Designing an antibody against the mouse class II M alpha chain

The surface this antibody covers is a patch of beta strands and flanking loops, where greasy side chains lie among polar and charged ones. It belongs to the Ig-like C1-type domain of the mouse class II histocompatibility antigen M alpha chain.

The target sequence: PKLEGQIPVSRGLSVAEVFTLKPLEFGKPNTLVCFISNLFPPTLTVNWQLHSAPVEGASPTSISAVDGLTFQAFSYLNFTPEPFDLYSCTVTHEIDRYTAIA

The starting antibody Fv: VH: EVQLVESGGGLVQPGRSLRLSCTASGFTFSNRFMSWVRQAPGKGLEWVAEIRNKDLNYHTEYAESVKGRFTISRDDSKSIVYLQMNSLRTEDTALYYCTRGPIVFVPGRGIKPLGMDVWGKGTTVTVSS VL: DIQMTQSPSSVSASVGDRVTITCRASQSISFYLNWYQQKPGKAPKLLIYAASLLESGVPSRFSGSGSGTDFTLTISSLQPEDFASYFCQQDYDDPKTFGGGTKVEME

Modelled complex:
């Protein structure tokens, strides 16, 4: 269908956030989720870090369409919570790079 | 590729005005917080001012030492940050750096740039009689 | 204003040494602490943000630790290109403030 008026060629900033699948309990296995919203175009790379160290083993990033012209993405990382651990999710999208702190 | 280029520095007398410009390229300028940081000869670093992006209503903050005399502004269509410096004093003599804030999301705070991930080479301002 | 105190003000070291620089805040700043490297005649370069997160492209020999008021930058094995000045900077509250710097120089 044709749209009246001009379709925006750029969108606002993508948003990233990190949350856990289960309530946080130290010493008990859990999963971190990096959730990216307002994503367009639907291509990105996601990397995880614990403090300054890269962390491997994250699930392949899944991307799905949302109503309208935007997408969202998920990356999952299994982990066991410990006190004072600082996890972060770094996203590379187009020429931009951004980080969500857990 | 990612660059910040400052200009507009020079030698001026106390009480006069000067306007610095910072031209940005290689990134989505309109999404970034931008700042000015200065370094007096042989001295440490001093944060001067910050301007936020459009989504945060271009909110500005200033160091107390420059509040009321300096104004930070931006033109997103040209990818330029400005620092208008009025009523200059000898203690304003410094190398002025334009800096970019990274995109960082912090729980409970939303976007909160931590650090200054890109710096220009700076432009020198000398305030002297 | 939150005052940032760095120590030592300078350190003499050799290639291969482990170098530790500390930064103390006048009040708790949680993890809102960044570290920069500055070589003579050059602009500062971000190394560490959020106390312990490594900036992209920074060698893994650099690490940061601490929270609250006491923070440490560690260079695990000093390289020739690491002789420089290092600054901490807090982002907890405005005005953003820097430490006085630590110069790492060749012994």
């Amino acid at each position: 269908p044709k749209l009246e008026g001009q379709i925006p060629v750029s969108r606002g900033l993508s948003v990233a956030e990190v949350f856990t699948l289960k309530p946080l309990e130290f010493g008990k296995p859990n999963t971190l989720v990096c959730f990216i919203s307002n994503l367009f175009p639907p291509t990105l790379t996601v990397n995880w870090q614990l403090h300054s160290a890269p962390v491997e083993g994250a699930s392949p990033t899944s991307i799905s369409a949302v109503d309208g012209l935007t997408f969202q993405a998920f990356s999952y990382l299994n982990f066991t919570p410990e006190p004072f651990d600082l996890y972060s999710c770094t996203v590379t999208h187009e020429i931009d790079r951004y980080t969500a702190i857990a | 590729e990612v660059q910040l280029v400052e200009s507009g520095g020079g030698l001026v007398q106390p009480g006069r005005s000067l306007r610095l410009s910072c031209t940005a390229s290689g990134f989505t300028f309109s999404n970034r917080f931008m700042s000015w940081v200065r370094q007096a000869p042989g001295k440490g670093l001093e944060w001067v001012a910050e301007i936020r992006n459009k989504d945060l209503n271009y909110h500005t903050e200033y160091a107390e030492s420059v509040k009321g005399r300096f104004t930070i502004s931006r033109d997103d269509s040209k990818s330029i940050v400005y620092l208008q410096m009025n009523s200059l004093r000898t203690e304003d003599t410094a190398l002025y750096y334009c800096t970019r804030g990274p995109i960082v999301f912090v729980p409970g705070r939303g976007i909160k740039p931590l650090g200054m991930d890109v710096w220009g080479k700076g432009t020198t301002v000398t305030v002297s009689s | 204003d939150i005052q940032m105190t760095q120590s030592p003000s300078s350190v003499s070291a050799s290639v291969g040494d482990r170098v530790t620089i500390t930064c103390r805040a006048s009040q708790s700043i949680s993890f809102y602490l960044n570290w920069y490297q500055q070589k003579p005649g050059k602009a500062p370069k971000l190394l560490i943000y959020a106390a312990s997160l490594l900036e992209s492209g920074v060698p893994s020999r650099f690490s940061g630790s601490g929270s609250g008021t006491d923070f440490t930058l560690t260079i695990s094995s000093l390289q020739p290109e690491d002789f420089a000045s290092y600054f901490c900077q807090q982002d907890y509250d405005d005005p953003k403030t820097f430490g006085g710097g630590t110069k790492v120089e060749m012994e």

Every structure and outcome here is computed rather than measured. Binder residues are marked VH or VL, and numbering runs sequentially along each chain. Each round starts from, and is compared with, the current lead, meaning the best design so far.

Do VH I103G and F105I together raise affinity, lower it or leave it alone? They lower predicted affinity sharply and are dropped. In CDR-H3, VH Ile103 rests against target Leu13 and Tyr98, while VH Phe105 covers target Val15, Ala16, Tyr98 and Ala100. Their backbones hydrogen-bond to the target strand at Thr99 and Ile101. The variant cannot be placed reliably. Glycine removes a side chain and loosens the loop, and isoleucine lacks the broad ring, so either could undermine this pairing.

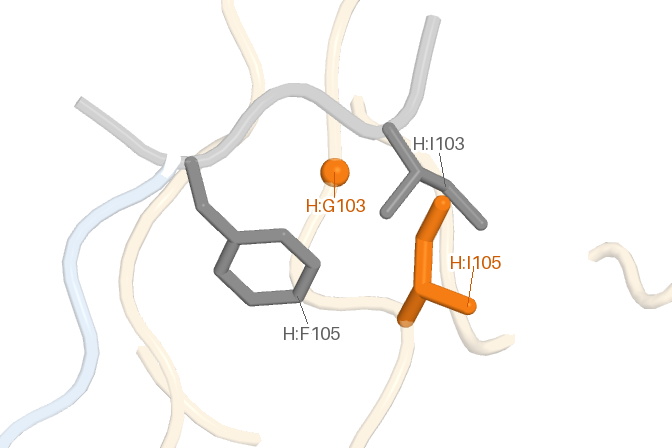
VH F105I and I103G, with the old binder laid onto the new pose; old side chains are gray, new ones orange and target residues blue, though none is near enough to draw here. Dashes in these pictures mark polar contacts in a single prediction; some don't hold up in repeat predictions, and the text doesn't count them.

Is VL Y49H worth pursuing? Not for binding, which is predicted to stay level, so tyrosine remains. This framework residue hydrogen-bonds to target Thr99, whereas the shorter histidine makes no lasting contact. The bond may be dispensable, or offset by a salt bridge that appears between VH Arg32 and target Asp96.

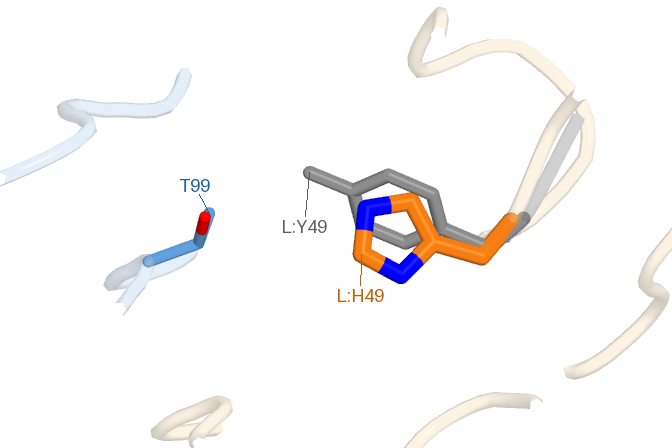
VL Y49H beside target Thr99.

Would VH T28V leave this antibody worse at holding the target, or better? Slightly better in the prediction, and this becomes the current lead. In CDR-H1, threonine's hydrogen bond to target Asp96 gives way to valine's contact with target Ile95, and VH Arg32 pairs with that aspartate. Trading a hydroxyl for a methyl plausibly suits the greasy neighbour.

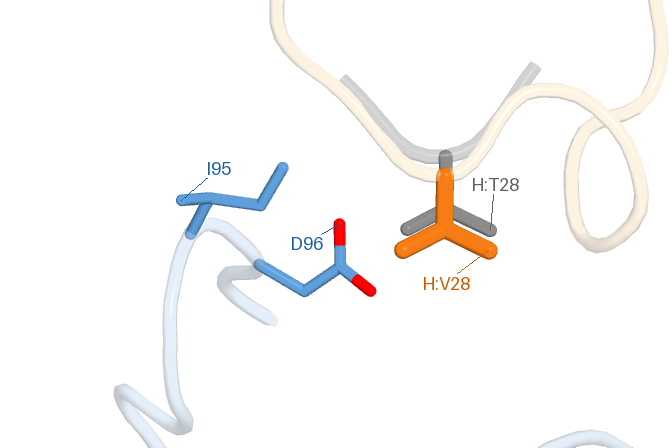
VH T28V with target Ile95 and Asp96.

Would VL L53H with S56E strengthen the grip? No, the modelled grip is far weaker, and both are discarded. In CDR-L2, VL Leu53 nestles among target His51, Leu86, Ser88 and Ile101, while VL Ser56 only grazes target Arg97. No dependable arrangement emerges afterwards. A polar ring in leucine's partly hydrophobic niche is the likelier culprit, but the changes are not separated.

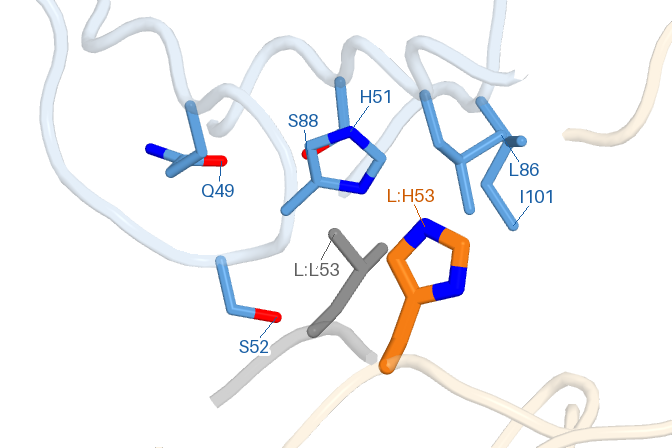
VL L53H among target His51, Leu86, Ser88 and Ile101.

Keep or cut VH R32Y, I103G and F105L? Cut, because predicted binding is much worse. VH Arg32 loses the charge it offered target Asp96, and the CDR-H3 side chains around target Tyr98 shrink. The resulting complex is too uncertain to read, though lost packing and a floppier loop are plausible causes.

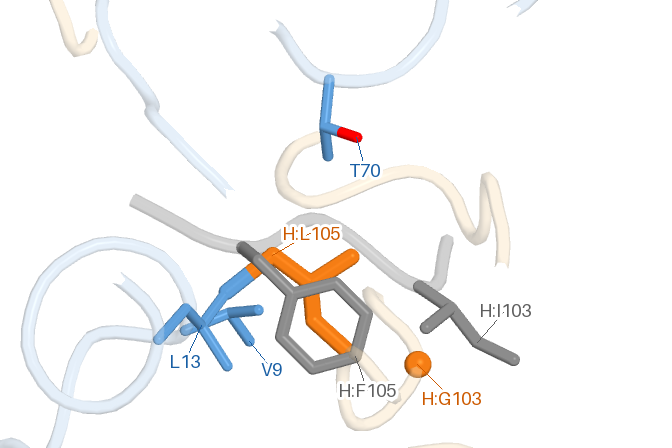
VH F105L and I103G, with the old binder laid onto the new pose, and target Val9, Leu13 and Thr70.

How should we classify VH D55E and P113A with VL P95T? As neutral for computed affinity, leaving the current lead in place. VH position 55 skims target Leu13 and, as the longer glutamate, target Ser10 too. Neither proline site holds the target before or after, which fits the flat result.

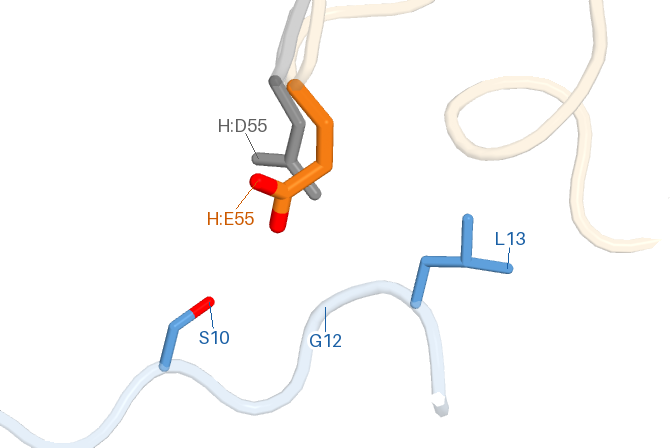
VH D55E near target Ser10, Gly12 and Leu13.

Are VH G26M and V104H with VL S56Q worth following up? Not for binding, which is expected to be about the same. VH Val104 lies against target Thr99 and Ile101, but histidine only brushes the former. VL Gln56 meets target Arg97 more fully than serine did, and VH position 26 stays at the fringe of target Ile95. Small gains and losses may cancel.

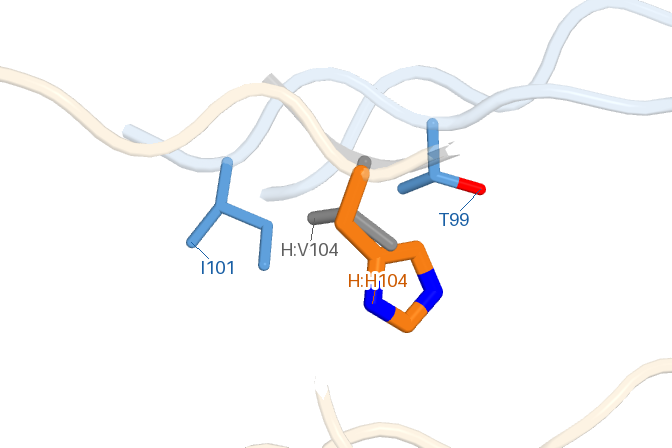
VH V104H with target Thr99 and Ile101.

Would VH V28I and N31Y with VL L54Y help or hurt? Neither, by the prediction, so none is kept. VH Asn31 leans on target Leu13, and tyrosine extends this to target Gly12 and Asp96, hydrogen-bonding to target Ser10 and the Gly12 backbone. VH Ile28 still meets target Ile95, and VL Tyr54 adds a backbone hydrogen bond to its existing partner, target Ser52. Losing the VH Arg32 salt bridge and the VL Tyr49 contacts with target Thr99 may offset these additions.

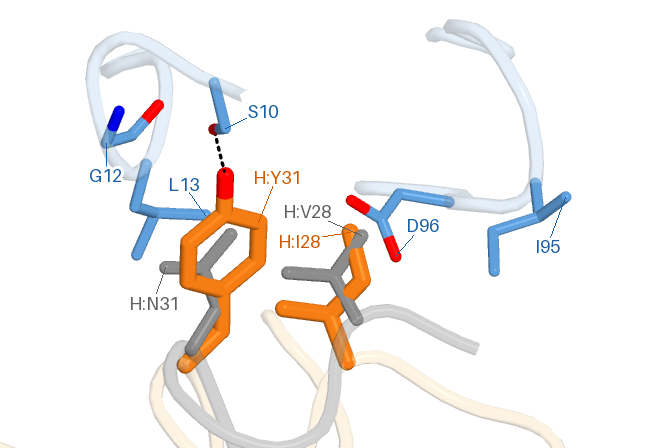
VH N31Y and V28I with target Ser10, Gly12, Leu13, Ile95 and Asp96.

Do VH L56N and P102T tighten the hold? Yes, modelled binding strengthens, and both enter the current lead. Neither position, in CDR-H2 and CDR-H3 respectively, consistently touches the target before or after, and the VH Arg32 salt bridge disappears, so contacts do not explain the gain. Removing proline might let the adjacent strand-pairing segment settle more comfortably.

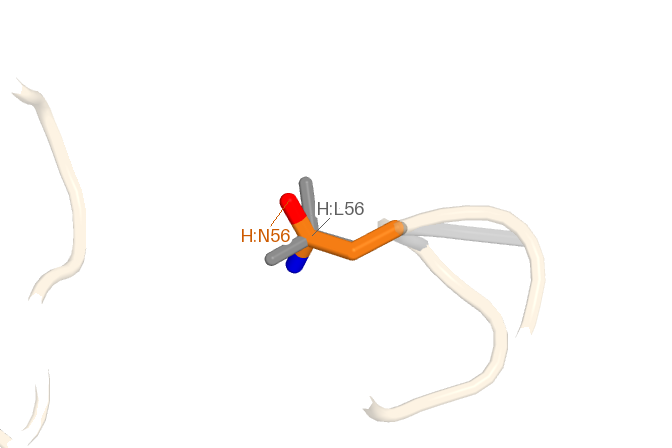
VH L56N, with no target residue near enough to draw.

What is the call on reverting with VH V28T? Indifferent, since predicted binding is flat, and valine stays. Valine now only grazes target Ile95, and threonine lightly touches target Ile95 and Asp96. The position seems to matter little in this setting.

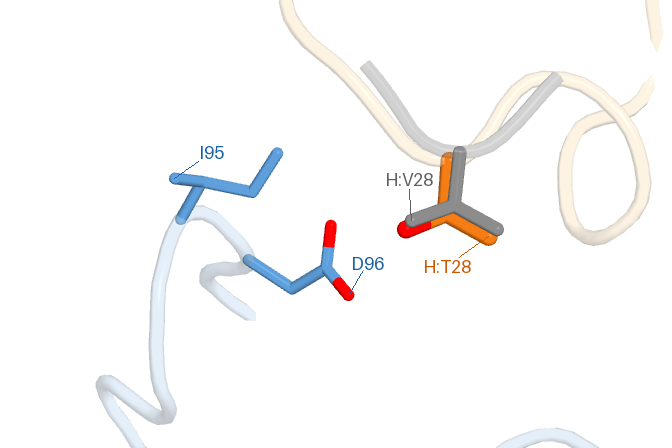
VH V28T beside target Ile95 and Asp96.

Do VH V28Y and VL S56I enhance affinity, reduce it or neither? Neither, as computed, and the current lead stands. Tyrosine spreads across target Arg11, Ile95 and Asp96, while isoleucine lies against target Arg97 as serine did. Covering more of this rim apparently adds little.

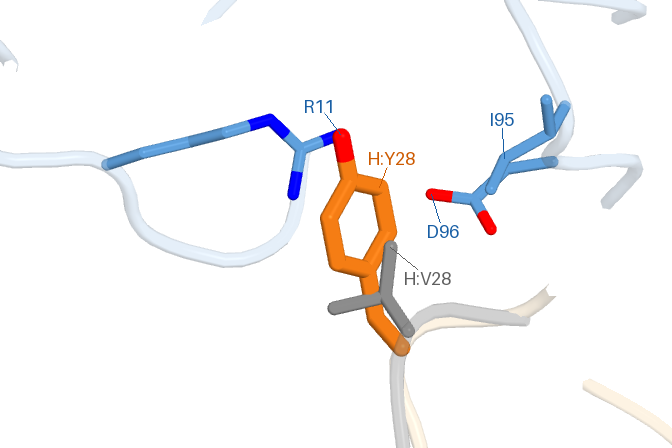
VH V28Y with target Arg11, Ile95 and Asp96.

Is the combination of VH V28T, VH I111P and VL F31I worth pursuing? Yes, it is predicted to bind better, and all three carry forward. In CDR-L1, VL position 31 moves its contact from target Ile101 to Leu86. In CDR-H3, VH Pro111 gives up a faint touch on target Leu13, perhaps stiffening the loop. VH Thr28 again skims target Ile95 and Asp96. That reversion was neutral alone, which points to the other changes without choosing between them.

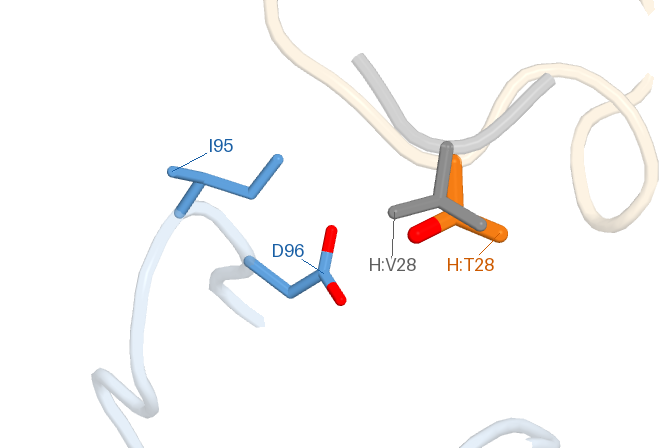
VH V28T near target Ile95 and Asp96.

Would VH N31Y with T102P give a weaker binder or a stronger one? A far weaker one in the prediction, so both are dropped. VH Asn31 only brushes target Gly12 and Leu13, whereas tyrosine presses against both and target Asp96, bonding to the glycine's backbone. VH position 102 still has no regular partner. The VH Arg32 salt bridge returns, but VL Ile31 and Ser52 lose their packing against target Leu86 and His51 respectively, suggesting a shifted fit.

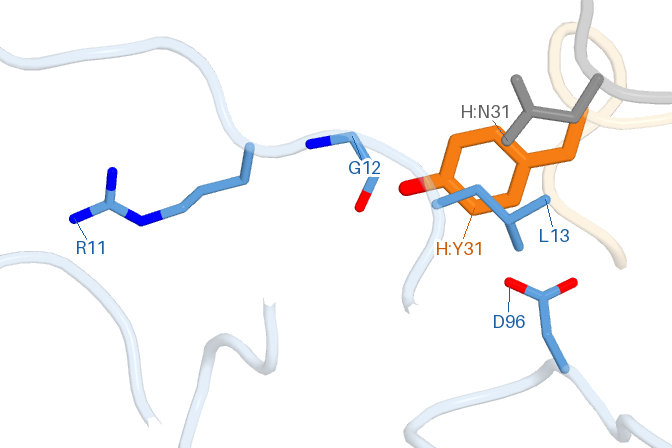
VH N31Y with target Arg11, Gly12, Leu13 and Asp96.

Does VH N31Y alone strengthen the grip? No, expected binding stays roughly where it was, and asparagine remains. Tyrosine makes the previous round's contacts plus a hydrogen bond to target Ser10, while VL Ser52 loses its backbone pairing with target Ser52. The comparison implicates VH Pro102 in that round's large loss, probably through loop shape, and fits the earlier gain when it was replaced.

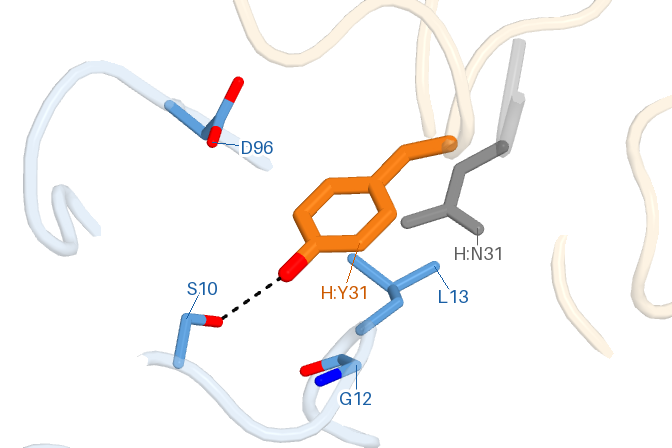
VH N31Y with target Ser10, Gly12, Leu13 and Asp96.

Keep or cut VH F105T with VL A50Y and L53N? Cut, as predicted binding falls steeply. Small polar residues replace VH Phe105 and VL Leu53 on their largely hydrophobic patches, while a bulky ring replaces VL Ala50 at the edge of target Leu86 and Ile101. No trustworthy placement results, and either lost packing or crowding could be responsible.

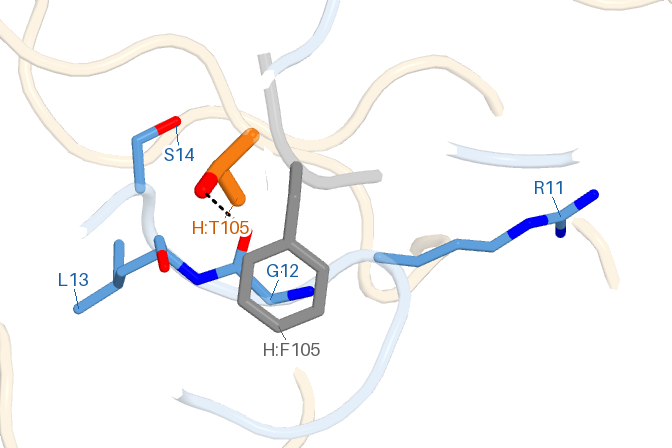
VH F105T, with the old binder laid onto the new pose, and target Arg11, Gly12, Leu13 and Ser14.

Does VH G110R enhance affinity, reduce it or leave it level? It reduces predicted affinity, so glycine stays. This CDR-H3 glycine has no persistent contact, whereas arginine reaches target Ile7. Hydrogen bonds form to target Ser10, but VH Ile103 loses target Leu13 and VH Pro107 loses target Ile101. The loop may be drawn away from its main seat, or may need glycine's flexibility.

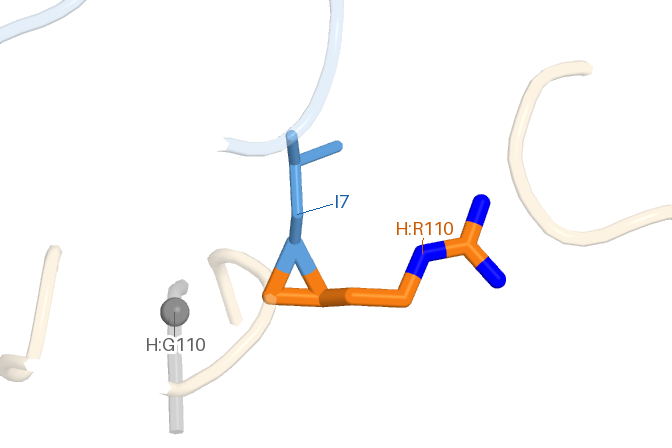
VH G110R beside target Ile7.

The best design comes from the twelfth round. It carries VH L56N, P102T and I111P with VL F31I, and VH position 28 is back to threonine. It is predicted to bind far better than the start, with moderate confidence in the modelled interface.

Its sequence: VH: EVQLVESGGGLVQPGRSLRLSCTASGFTFSNRFMSWVRQAPGKGLEWVAEIRNKDNNYHTEYAESVKGRFTISRDDSKSIVYLQMNSLRTEDTALYYCTRGTIVFVPGRGPKPLGMDVWGKGTTVTVSS VL: DIQMTQSPSSVSASVGDRVTITCRASQSISIYLNWYQQKPGKAPKLLIYAASLLESGVPSRFSGSGSGTDFTLTISSLQPEDFASYFCQQDYDDPKTFGGGTKVEME

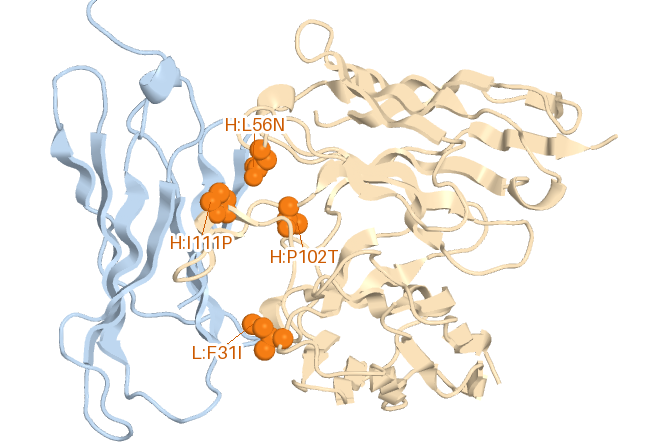
The whole final complex, with the target pale blue, the binder pale orange and side chains that differ from the start as orange spheres.

The predictions favor a CDR-H3 whose backbone pairs with target Thr99 and Ile101, presenting a branched hydrophobic residue at VH 103 and an aromatic ring at VH 105 to the patch around target Leu13 and Tyr98. They also favor leucine at VL 53 against target Leu86 and Ile101, with isoleucine at VL 31 nearby, although all these positions were changed only in combinations. Polar contacts border this core, with VL Ser52 bonding to target His51 and Ser52, and VL Glu55 pairing with target Arg97.

Within CDR-H3, the predictions prefer threonine to proline at VH 102 and glycine to arginine at VH 110, and they accommodate proline at VH 111. Larger side chains at VH 28, VH 31 and VL 56 bring no clear benefit. Above all, the predictions argue against shrinking VH Ile103 and Phe105 together, or putting polar side chains where VH Phe105 and VL Leu53 meet the target.